# An antibody Fv against a Chloroflexota cyclase/dehydrase

A tryptophan near the C terminus, just beyond a helix, was the most distinctive residue of this site on a cyclase/dehydrase from Chloroflexota.

Target sequence: MEFTHAFVVDAPLAAVAAFHRDTSALRQLTPPPIVARLHQFEPLGEGSEARFTLWFGPLPVRWHAVHSDVSPAGFTDTQLHGPLKSWRHQHRFIPLNARQTRVEDHITYEHDGGPRGLLSRMLFNRLGLLYLFTARKILTRRHVARLMAAEQRNWPV

Starting Fv: VH: QVQLQQSGPELVRPGVSVKISCKGSGYSYIFYLMHWVKQSHAKSLEWIGVFLRLLNEANYNQKFKGRATMTVDKSSSTAYMELARLTSEDSAIYYCARSNSDDRSKRAMDYWGQGTSVTVSS VL: DIVLTQSPASLAVSLGQRATISCRASESLLEDGINFLNWFQQKPGQPPKLLISAASTLQSGVPARFIGSGSGTDFSLNIHPVEEDDTAMYFCQQMRRHPATFGGGTKLEIK

The predicted pose of the binder on its target:
């Protein structure tokens, strides 16, 4: 199964890429009512790993991911262990001009058969992904804008 | 652990340029600015400027504006400072240093590189 | 530019005694409840090391015997008790206004 999402951020590539490479980005991009708890989060690099739990209310969903294809213009995260049979998420950052960057997300995923697949079909269906990535659009725009403003304020010209 | 590793010593003739590198690692770059500081002798510290990583622009002390150029290599988190038209008065140790950009109460150069000695011989 | 005047230029202090270094700014360093005045220690052949930020906030890994105080234009760094390892140059720095500026430095020696 495939899911794609794209949006424009009013920020240079450097700001968008730096935000997404920061180890706290998952927590900052996880919308309410979901809470992300990070357990092991290596700095983003080829082969770096992340272990975290997504709390859907009282329901814990544990995730272990590895990163690949890490560059200034993107990275890929792949599920090693988690709620799905497979999950591969490509992040791409495309400069449109000096002040705007397009963020593209491409996810290839499969659900398990049987009872385990029921959970992932309930949480990670097309509508659930649309909610998560629509929220990520809003949160990315807010967080990147806040960080750029803080950078400008904390050393005024 | 935080590291700021600078390039090695430079011996140059008057009138040329020097480019100093500063490779950072072990911290979240989105919360920090990169500064460059000149030290001519034990009691003389001068701020050259700061690079605003997210805005992708430099802000220079007027004294060095037009001679100093600060850039960042986006792929390796390496900062550069190039100083042009060197004279004997530019012989000094040059430091890179980071400062927190997210929390105003932490606006301080809390970690410095080891320094790069530049000698301009006539 | 904001000028920072440090005094004394040098001092010699007996082991275990108190050293006091002052820093006076040509303009107030207080903005929105924060004093943008920092203190650094520098030993020969080493880069400056941040001791104190925001006039009085002790940095991680810095001994509690380093005490920063003051507000507005008048600031001080107190070291008590002075230890042998404290032989160094000390600088104040302001980061309230462009350009950032440093004090002239104070050399501390142990008698």
């Amino acid at each position: 199964m495939e899911f794609t999402h794209a949006f424009v951020v009013d920020a240079p590539l450097a700001a968008v890429a730096a935000f997404h490479r920061d180890t706290s980005a998952l927590r900052q991009l996880t919308p309410p009512p979901i809470v992300a708890r990070l357990h092991q989060f290596e700095p983003l690099g080829e082969g770096s790993e992340a272990r975290f739990t997504l709390w859907f209310g009282p329901l814990p969903v544990r995730w272990h991911a590895v990163h690949s294809d890490v560059s200034p213009a993107g990275f890929t995260d792949t599920q090693l262990h988690g709620p799905l049979k497979s999950w591969r998420h490509q992040h791409r950052f495309i400069p449109l001009n000096a002040r705007q960057t397009r963020v593209e997300d491409h996810i290839t995923y499969e659900h398990d058969g049987g009872p385990r697949g029921l959970l992932s079909r309930m949480l990670f269906n097309r509508l659930g992904l649309l909610y998560l990535f629509t929220a990520r659009k809003i949160l990315t725009r807010r967080h990147v804008a806040r960080l750029m403003a803080a950078e400008q304020r904390n050393w005024p010209v | 652990q935080v590291q700021l590793q600078q390039s090695g010593p430079e011996l140059v003739r008057p009138g040329v340029s020097v480019k100093i590198s500063c490779k950072g690692s072990g911290y979240s770059y989105i919360f920090y600015l990169m500064h460059w500081v000149k030290q001519s002798h034990a009691k003389s510290l001068e701020w050259i400027g700061v690079f605003l990583r997210l805005l992708n622009e430099a802000n220079y002390n007027q004294k060095f504006k037009g001679r100093a150029t600060m850039t960042v290599d986006k792929s390796s988190s390496t900062a550069y400072m190039e100083l042009a038209r060197l004279t004997s008065e530019d012989s000094a140790i040059y430091y890179c240093a980071r400062s927190n950009s997210d929390d105003r109460s932490k606006r301080a150069m809390d970690y410095w590189g080891q320094g790069t000695s530049v000698t301009v011989s006539s | 530019d904001i000028v920072l005047t440090q005094s004394p230029a040098s001092l010699a202090v007996s082991l275990g005694q108190r050293a006091t270094i002052s820093c006076r700014a040509s303009e107030s360093l207080l903005e929105d409840g924060i004093n943008f005045l920092n203190w650094f220690q520098q030993k020969p052949g080493q880069p400056p090391k941040l001791l104190i930020s925001a006039a009085s906030t002790l940095q991680s890994g810095v001994p509690a015997r380093f005490i920063g105080s003051g507000s507005g234009t008048d600031f001080s760094l107190n070291i008590h008790p002075v230890e042998e390892d404290d032989t160094a140059m000390y600088f104040c720095q302001q980061m309230r206004r462009h350009p950032a500026t440093f004090g002239g430095g104070t050399k501390l020696e142990i008698k």

All structures and outcomes here were computed from models of the interface, and none was measured. Antibody residues are marked heavy or light and numbered sequentially along each chain; unmarked residues belong to the target.

Initially, W155 lay against heavy H35, W47 and V50 and light M95 and A100. The CDR-H2 backbone hydrogen-bonded to E151, and CDR-H3 held N154. Each mutant was built on the best design so far, the template, and compared with it.

## Mutant 1

Heavy N59->W/S101->G was predicted to bind worse and was dropped. In CDR-H2, the new tryptophan rested against Q152 and W155, where asparagine had only grazed the target's tail. In CDR-H3, glycine lost the serine's backbone hydrogen bond to N154, which may have outweighed the added packing.

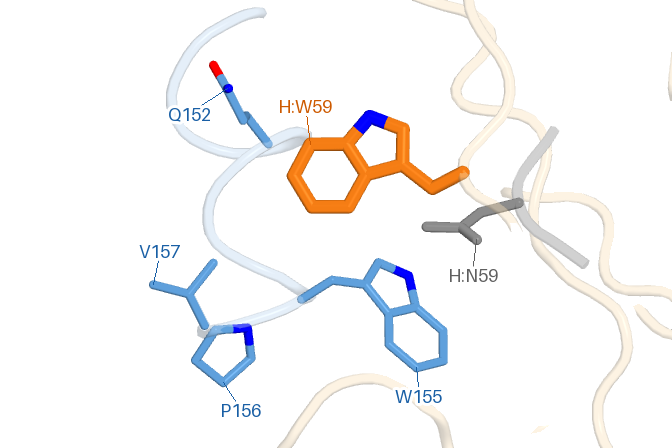
Heavy N59->W beside Q152, W155, P156 and V157, with the old side chain gray, the new one orange and target residues blue. The close-ups each come from a single predicted structure, whose polar contacts are dashed; the discussion ignores those that don't recur across predictions.

## Mutant 2

With heavy L54->H/R104->N, the modelled interaction got weaker, and the template stood. Histidine kept the leucine's CDR-H2 contacts and added M148. The shorter asparagine in CDR-H3 no longer reached N154, while heavy R107 moved its hydrogen bond from that residue's backbone to its side chain. The cost may have arisen around N154, though neither replacement was tested alone.

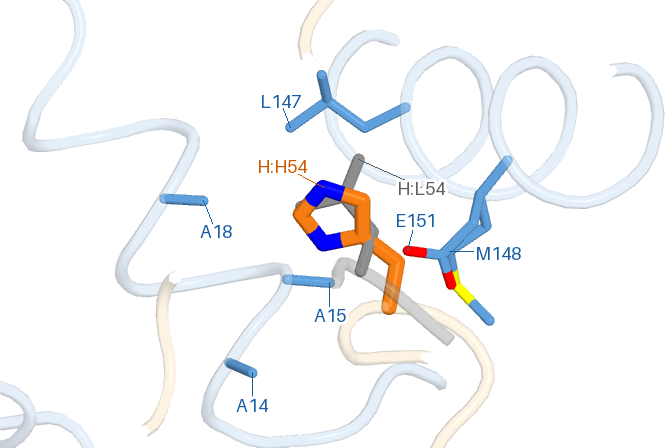
Heavy L54->H among A15, L147, M148 and E151.

## Mutant 3

Heavy E57->K/S99->T/D102->R was predicted to boost binding and became the template. Heavy R102 in CDR-H3 formed a salt bridge with D22, which the former aspartate could not do. Heavy K57 only brushed Q152, and heavy T99 made no lasting contact. The new charge pair was therefore a plausible, though unisolated, cause.

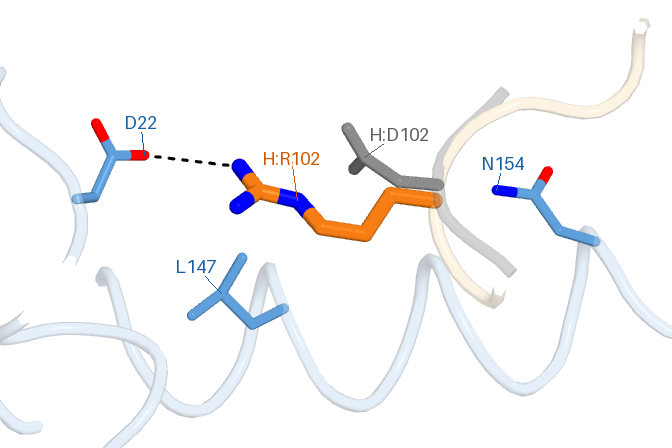
Heavy D102->R near D22, L147 and N154, with the old binder laid onto the new pose.

## Mutant 4

Heavy R53->N with light R96->K was expected to hurt and was set aside. Both positions remained marginal, the first near A14 and E151, the second near P156. Heavy R107 traded packing against P156 for N154, but the contacts offered no clear explanation.

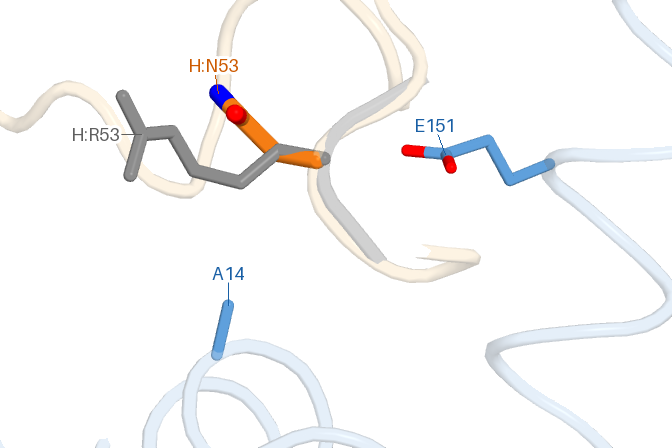
Heavy R53->N beside A14 and E151.

## Mutant 5

Heavy L55->V/N56->G strengthened the modelled interaction, and both CDR-H2 replacements were kept. Valine preserved the contacts with M148 and Q152 and the backbone bond to E151, and now also packed against that glutamate. Glycine gave up packing against P12 and a hydrogen bond to the A98 backbone. Smaller residues may have let the loop settle differently: among other gains and losses, heavy L52 reached Q152 and heavy L54 exchanged L147 for A18.

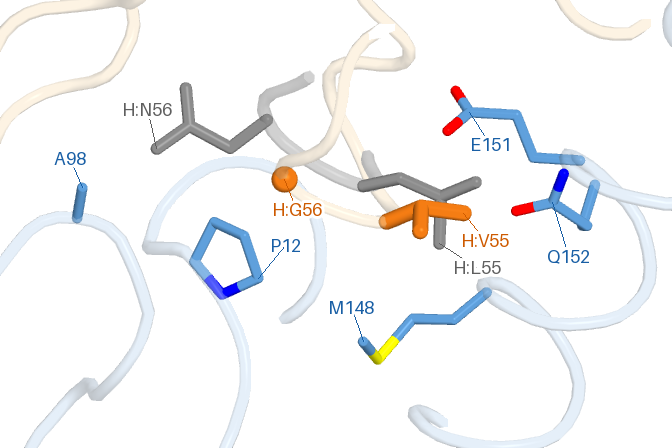
Heavy L55->V/N56->G with P12, A98, M148, E151 and Q152.

## Mutant 6

Heavy L33->F/V55->H with light M95->L was predicted to bind far worse and was discarded. Histidine retained M148 but lost the valine's packing against E151 and Q152, and bonded to E151 through its side chain instead of its backbone. Light L95 in CDR-L3 lost W155, although heavy F33 in CDR-H1 added N154. The pose shifted, perhaps to accommodate the rings, and heavy I30 left A14 and A17.

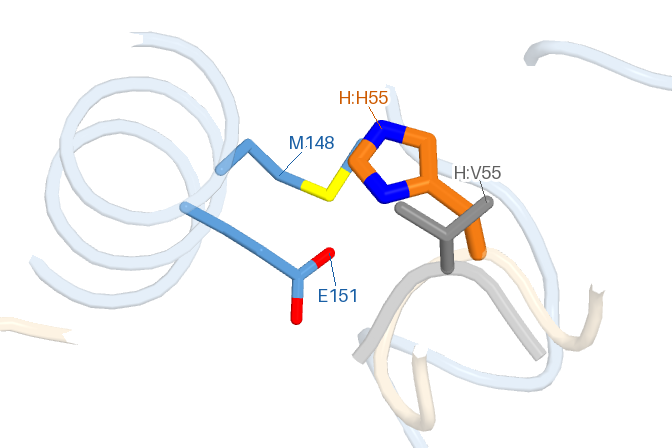
Heavy V55->H near M148 and E151, with the old binder laid onto the new pose.

## Mutant 7

Heavy L54->H with light H98->T was expected to help, and the pair entered the template. The heavy-chain histidine kept A14, A15 and A18, adding L147 and a side-chain hydrogen bond to E151. In CDR-L3, threonine added packing against P156 and a bond to the V157 backbone. Heavy R104 also regained N154. Mutant 2 had carried the same histidine, so the accompanying replacement or the altered template presumably made the difference.

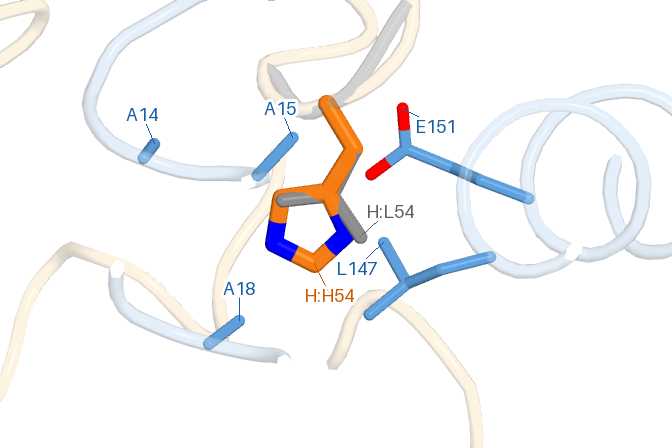
Heavy L54->H among A14, A15, A18, L147 and E151.

## Mutant 8

Light R97->L/T98->I left predicted binding about the same and was not adopted. Leucine, like arginine, only skimmed the tail. Isoleucine exchanged the threonine's contacts for packing against W155 and a bond between its backbone and that of P156, apparently an even trade.

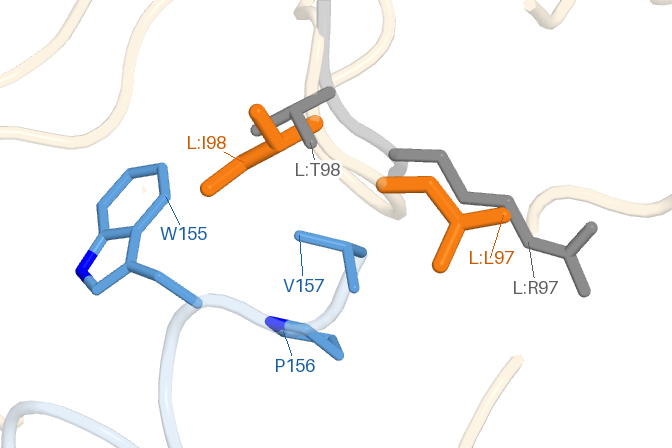
Light R97->L/T98->I beside W155, P156 and V157.

## Mutant 9

After heavy V55->L/R102->H, the modelled interaction was much weaker, so the template stayed. Leucine touched the same residues as valine. Histidine lay against L147 but lost the backbone bond to N154 that arginine made in this template, and heavy L33 and L52 lost E151 and Q152, respectively. A looser hold on the helix may have contributed.

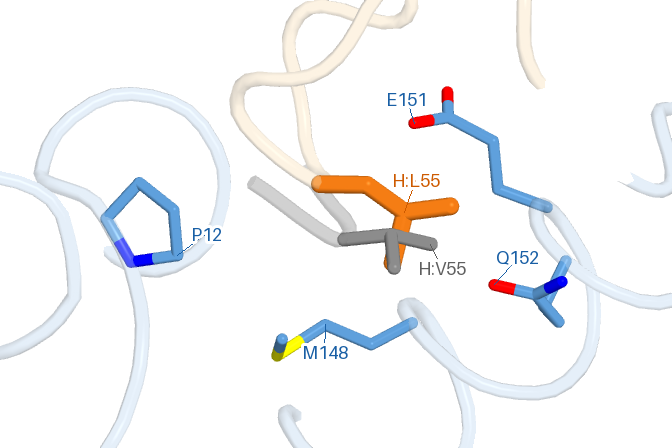
Heavy V55->L with P12, M148, E151 and Q152.

## Mutant 10

Heavy S101->P/R104->N/R107->N was predicted to diminish binding greatly and was dropped. No reliable pose emerged. All three original CDR-H3 residues had engaged N154, and heavy R107 had also covered W155 and P156. Proline restricts the backbone and asparagine lacks arginine's reach, so this network may have collapsed.

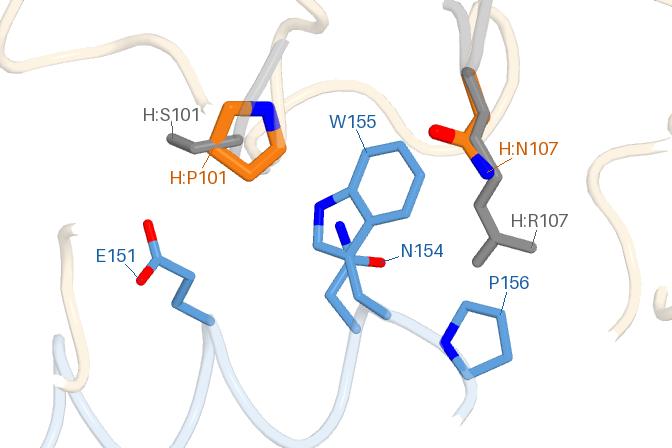
Heavy S101->P/R107->N laid onto the template's pose near E151, N154, W155 and P156.

## Mutant 11

Heavy R53->H/N59->Y weakened the modelled interaction and was not kept. Tyrosine hydrogen-bonded to Q152 and packed against it and V157, but light T98 lost its packing against P156 and V157. Histidine gave up the arginine's close contact with A14 and backbone bond to E151. These losses apparently exceeded the gains.

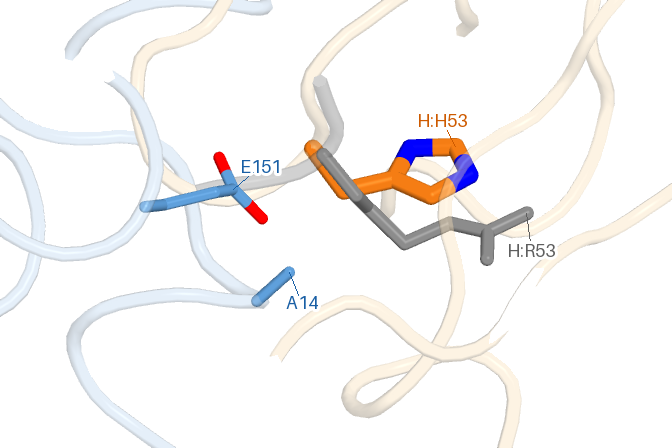
Heavy R53->H beside A14 and E151.

## Mutant 12

Heavy L33->M/H35->W with light T98->N was predicted to bind better and became the template. In CDR-H1, flexible methionine added N154 to the leucine's contacts, and tryptophan offered W155 a broader ring. Light N98 left P156 and V157 for W155, which heavy W47 and N59 now also touched. Fuller enclosure of that indole probably outweighed several losses, including the side-chain bond from heavy H54 to E151.

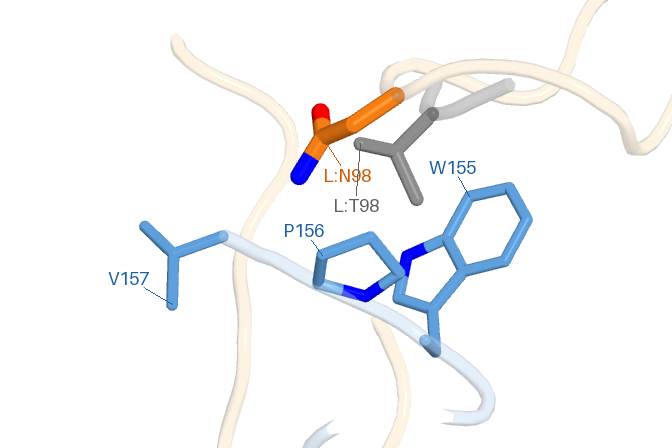
Light T98->N beside W155, P156 and V157.

## Mutant 13

Heavy M33->L/R53->Y with light N98->T was expected to hurt, leaving the template unchanged. Leucine lost N154, and although threonine still touched W155, heavy W47 and V50 no longer did. Tyrosine, like histidine before it, lost the packing against A14 and the backbone bond to E151. Either the two reversions or the tyrosine could have been responsible.

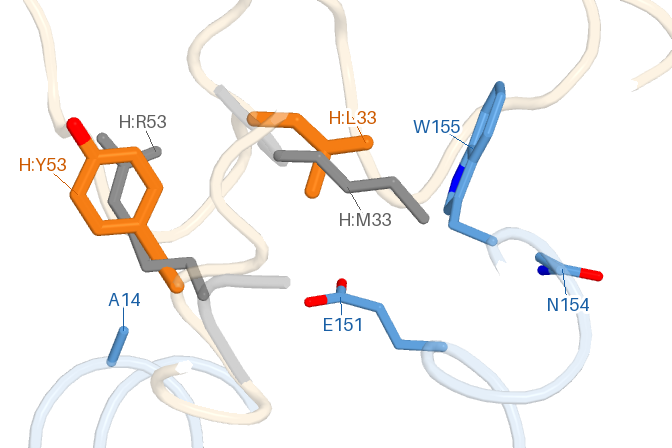
Heavy M33->L/R53->Y with A14, E151, N154 and W155.

## Mutant 14

Predicted binding diminished with heavy I30->E/H54->Y/R102->L, which was set aside. Glutamate in CDR-H1 gained a salt bridge to R21 but lost the isoleucine's contacts with A17 and P72. Tyrosine added M148, while leucine traded the D22 salt bridge for packing against L147, A150 and E151. The new contacts seemingly did not repay those surrendered.

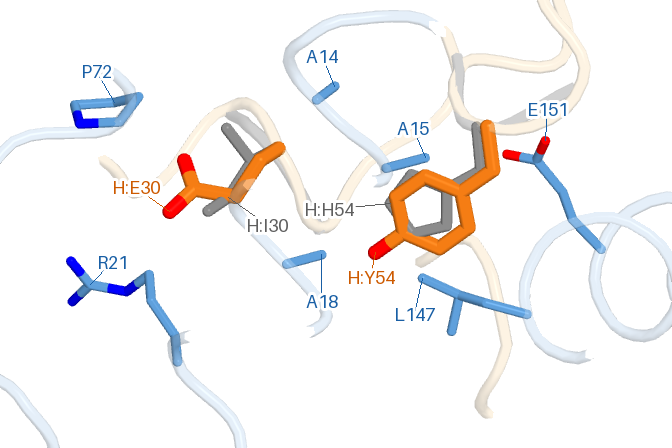
Heavy I30->E/H54->Y among A14, A18, R21, P72, L147 and E151.

## Mutant 15

Heavy K57->Y/R107->P made the modelled interaction far weaker and was discarded. The antibody could not be placed with confidence. Tyrosine removed a likely repulsion between lysine and R99, but proline removed an arginine that had hydrogen-bonded to N154 and lain against W155. As in mutant 10, disruption of CDR-H3 was a plausible cause.

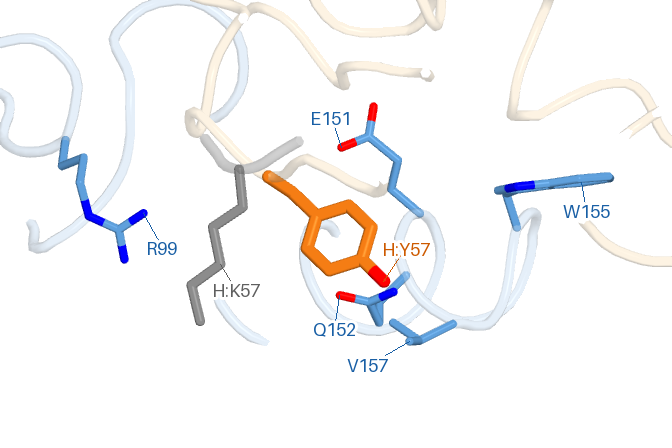
Heavy K57->Y laid onto the template's pose near R99, Q152, W155 and V157.

## Mutant 16

Heavy S28->F/L52->M/S101->R was predicted to bind far worse, and the template was retained. Its pose was too uncertain to interpret. Previously, heavy S28 had only grazed R21, heavy L52 had packed against E151 and Q152, and heavy S101 had bonded to both E151 and N154. Arginine may have been too large for that last position.

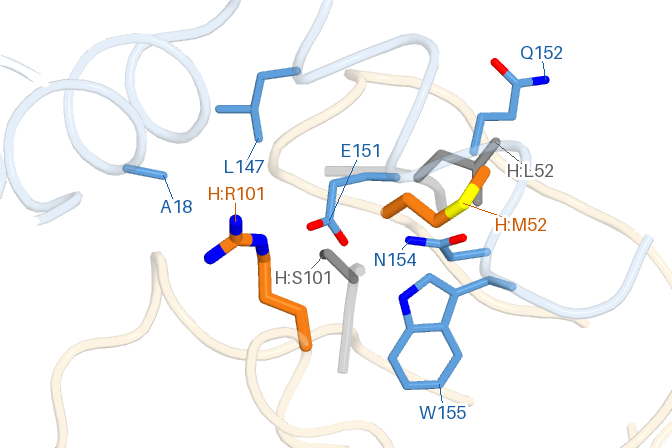
Heavy L52->M/S101->R laid onto the template's pose near E151, Q152, N154 and W155.

## The resulting design

Mutant 12 was the best overall, with a confidently modelled interface and far better predicted binding than the start. It carried heavy L33->M/H35->W/L54->H/L55->V/N56->G/E57->K/S99->T/D102->R and light H98->N.

Final Fv: VH: QVQLQQSGPELVRPGVSVKISCKGSGYSYIFYMMWWVKQSHAKSLEWIGVFLRHVGKANYNQKFKGRATMTVDKSSSTAYMELARLTSEDSAIYYCARTNSRDRSKRAMDYWGQGTSVTVSS VL: DIVLTQSPASLAVSLGQRATISCRASESLLEDGINFLNWFQQKPGQPPKLLISAASTLQSGVPARFIGSGSGTDFSLNIHPVEEDDTAMYFCQQMRRNPATFGGGTKLEIK

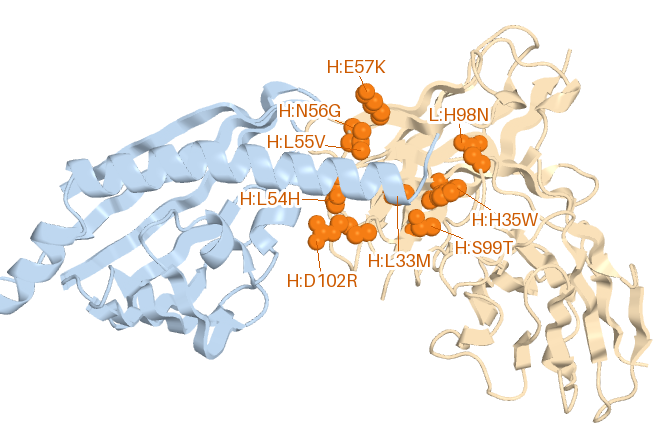
The final complex, with the target pale blue, the binder pale orange and side chains that differ from the start as orange spheres.

## What the target wanted

The predictions favored enclosing W155 with aromatic and nonpolar side chains (heavy M33, W35, W47 and V50, light M95 and A100), joined by light N98. They favored holding E151 with the backbone of heavy positions 53 to 55, in a loop carrying arginine, histidine and compact valine, followed by glycine. N154 was best served by small heavy S101 and long, hydrogen-bonding heavy R107. Nonpolar heavy I30 suited the patch of A14, A17 and A18, and positive heavy R102 complemented D22.

The predictions disfavored every mutant that replaced heavy R53 or R102, enlarged heavy V55, or put a large aromatic at heavy position 59. Proline or arginine at heavy position 101, or loss of heavy R107, accompanied the loss of a dependable pose. Because replacements always came in groups, these preferences remained inferences from combinations.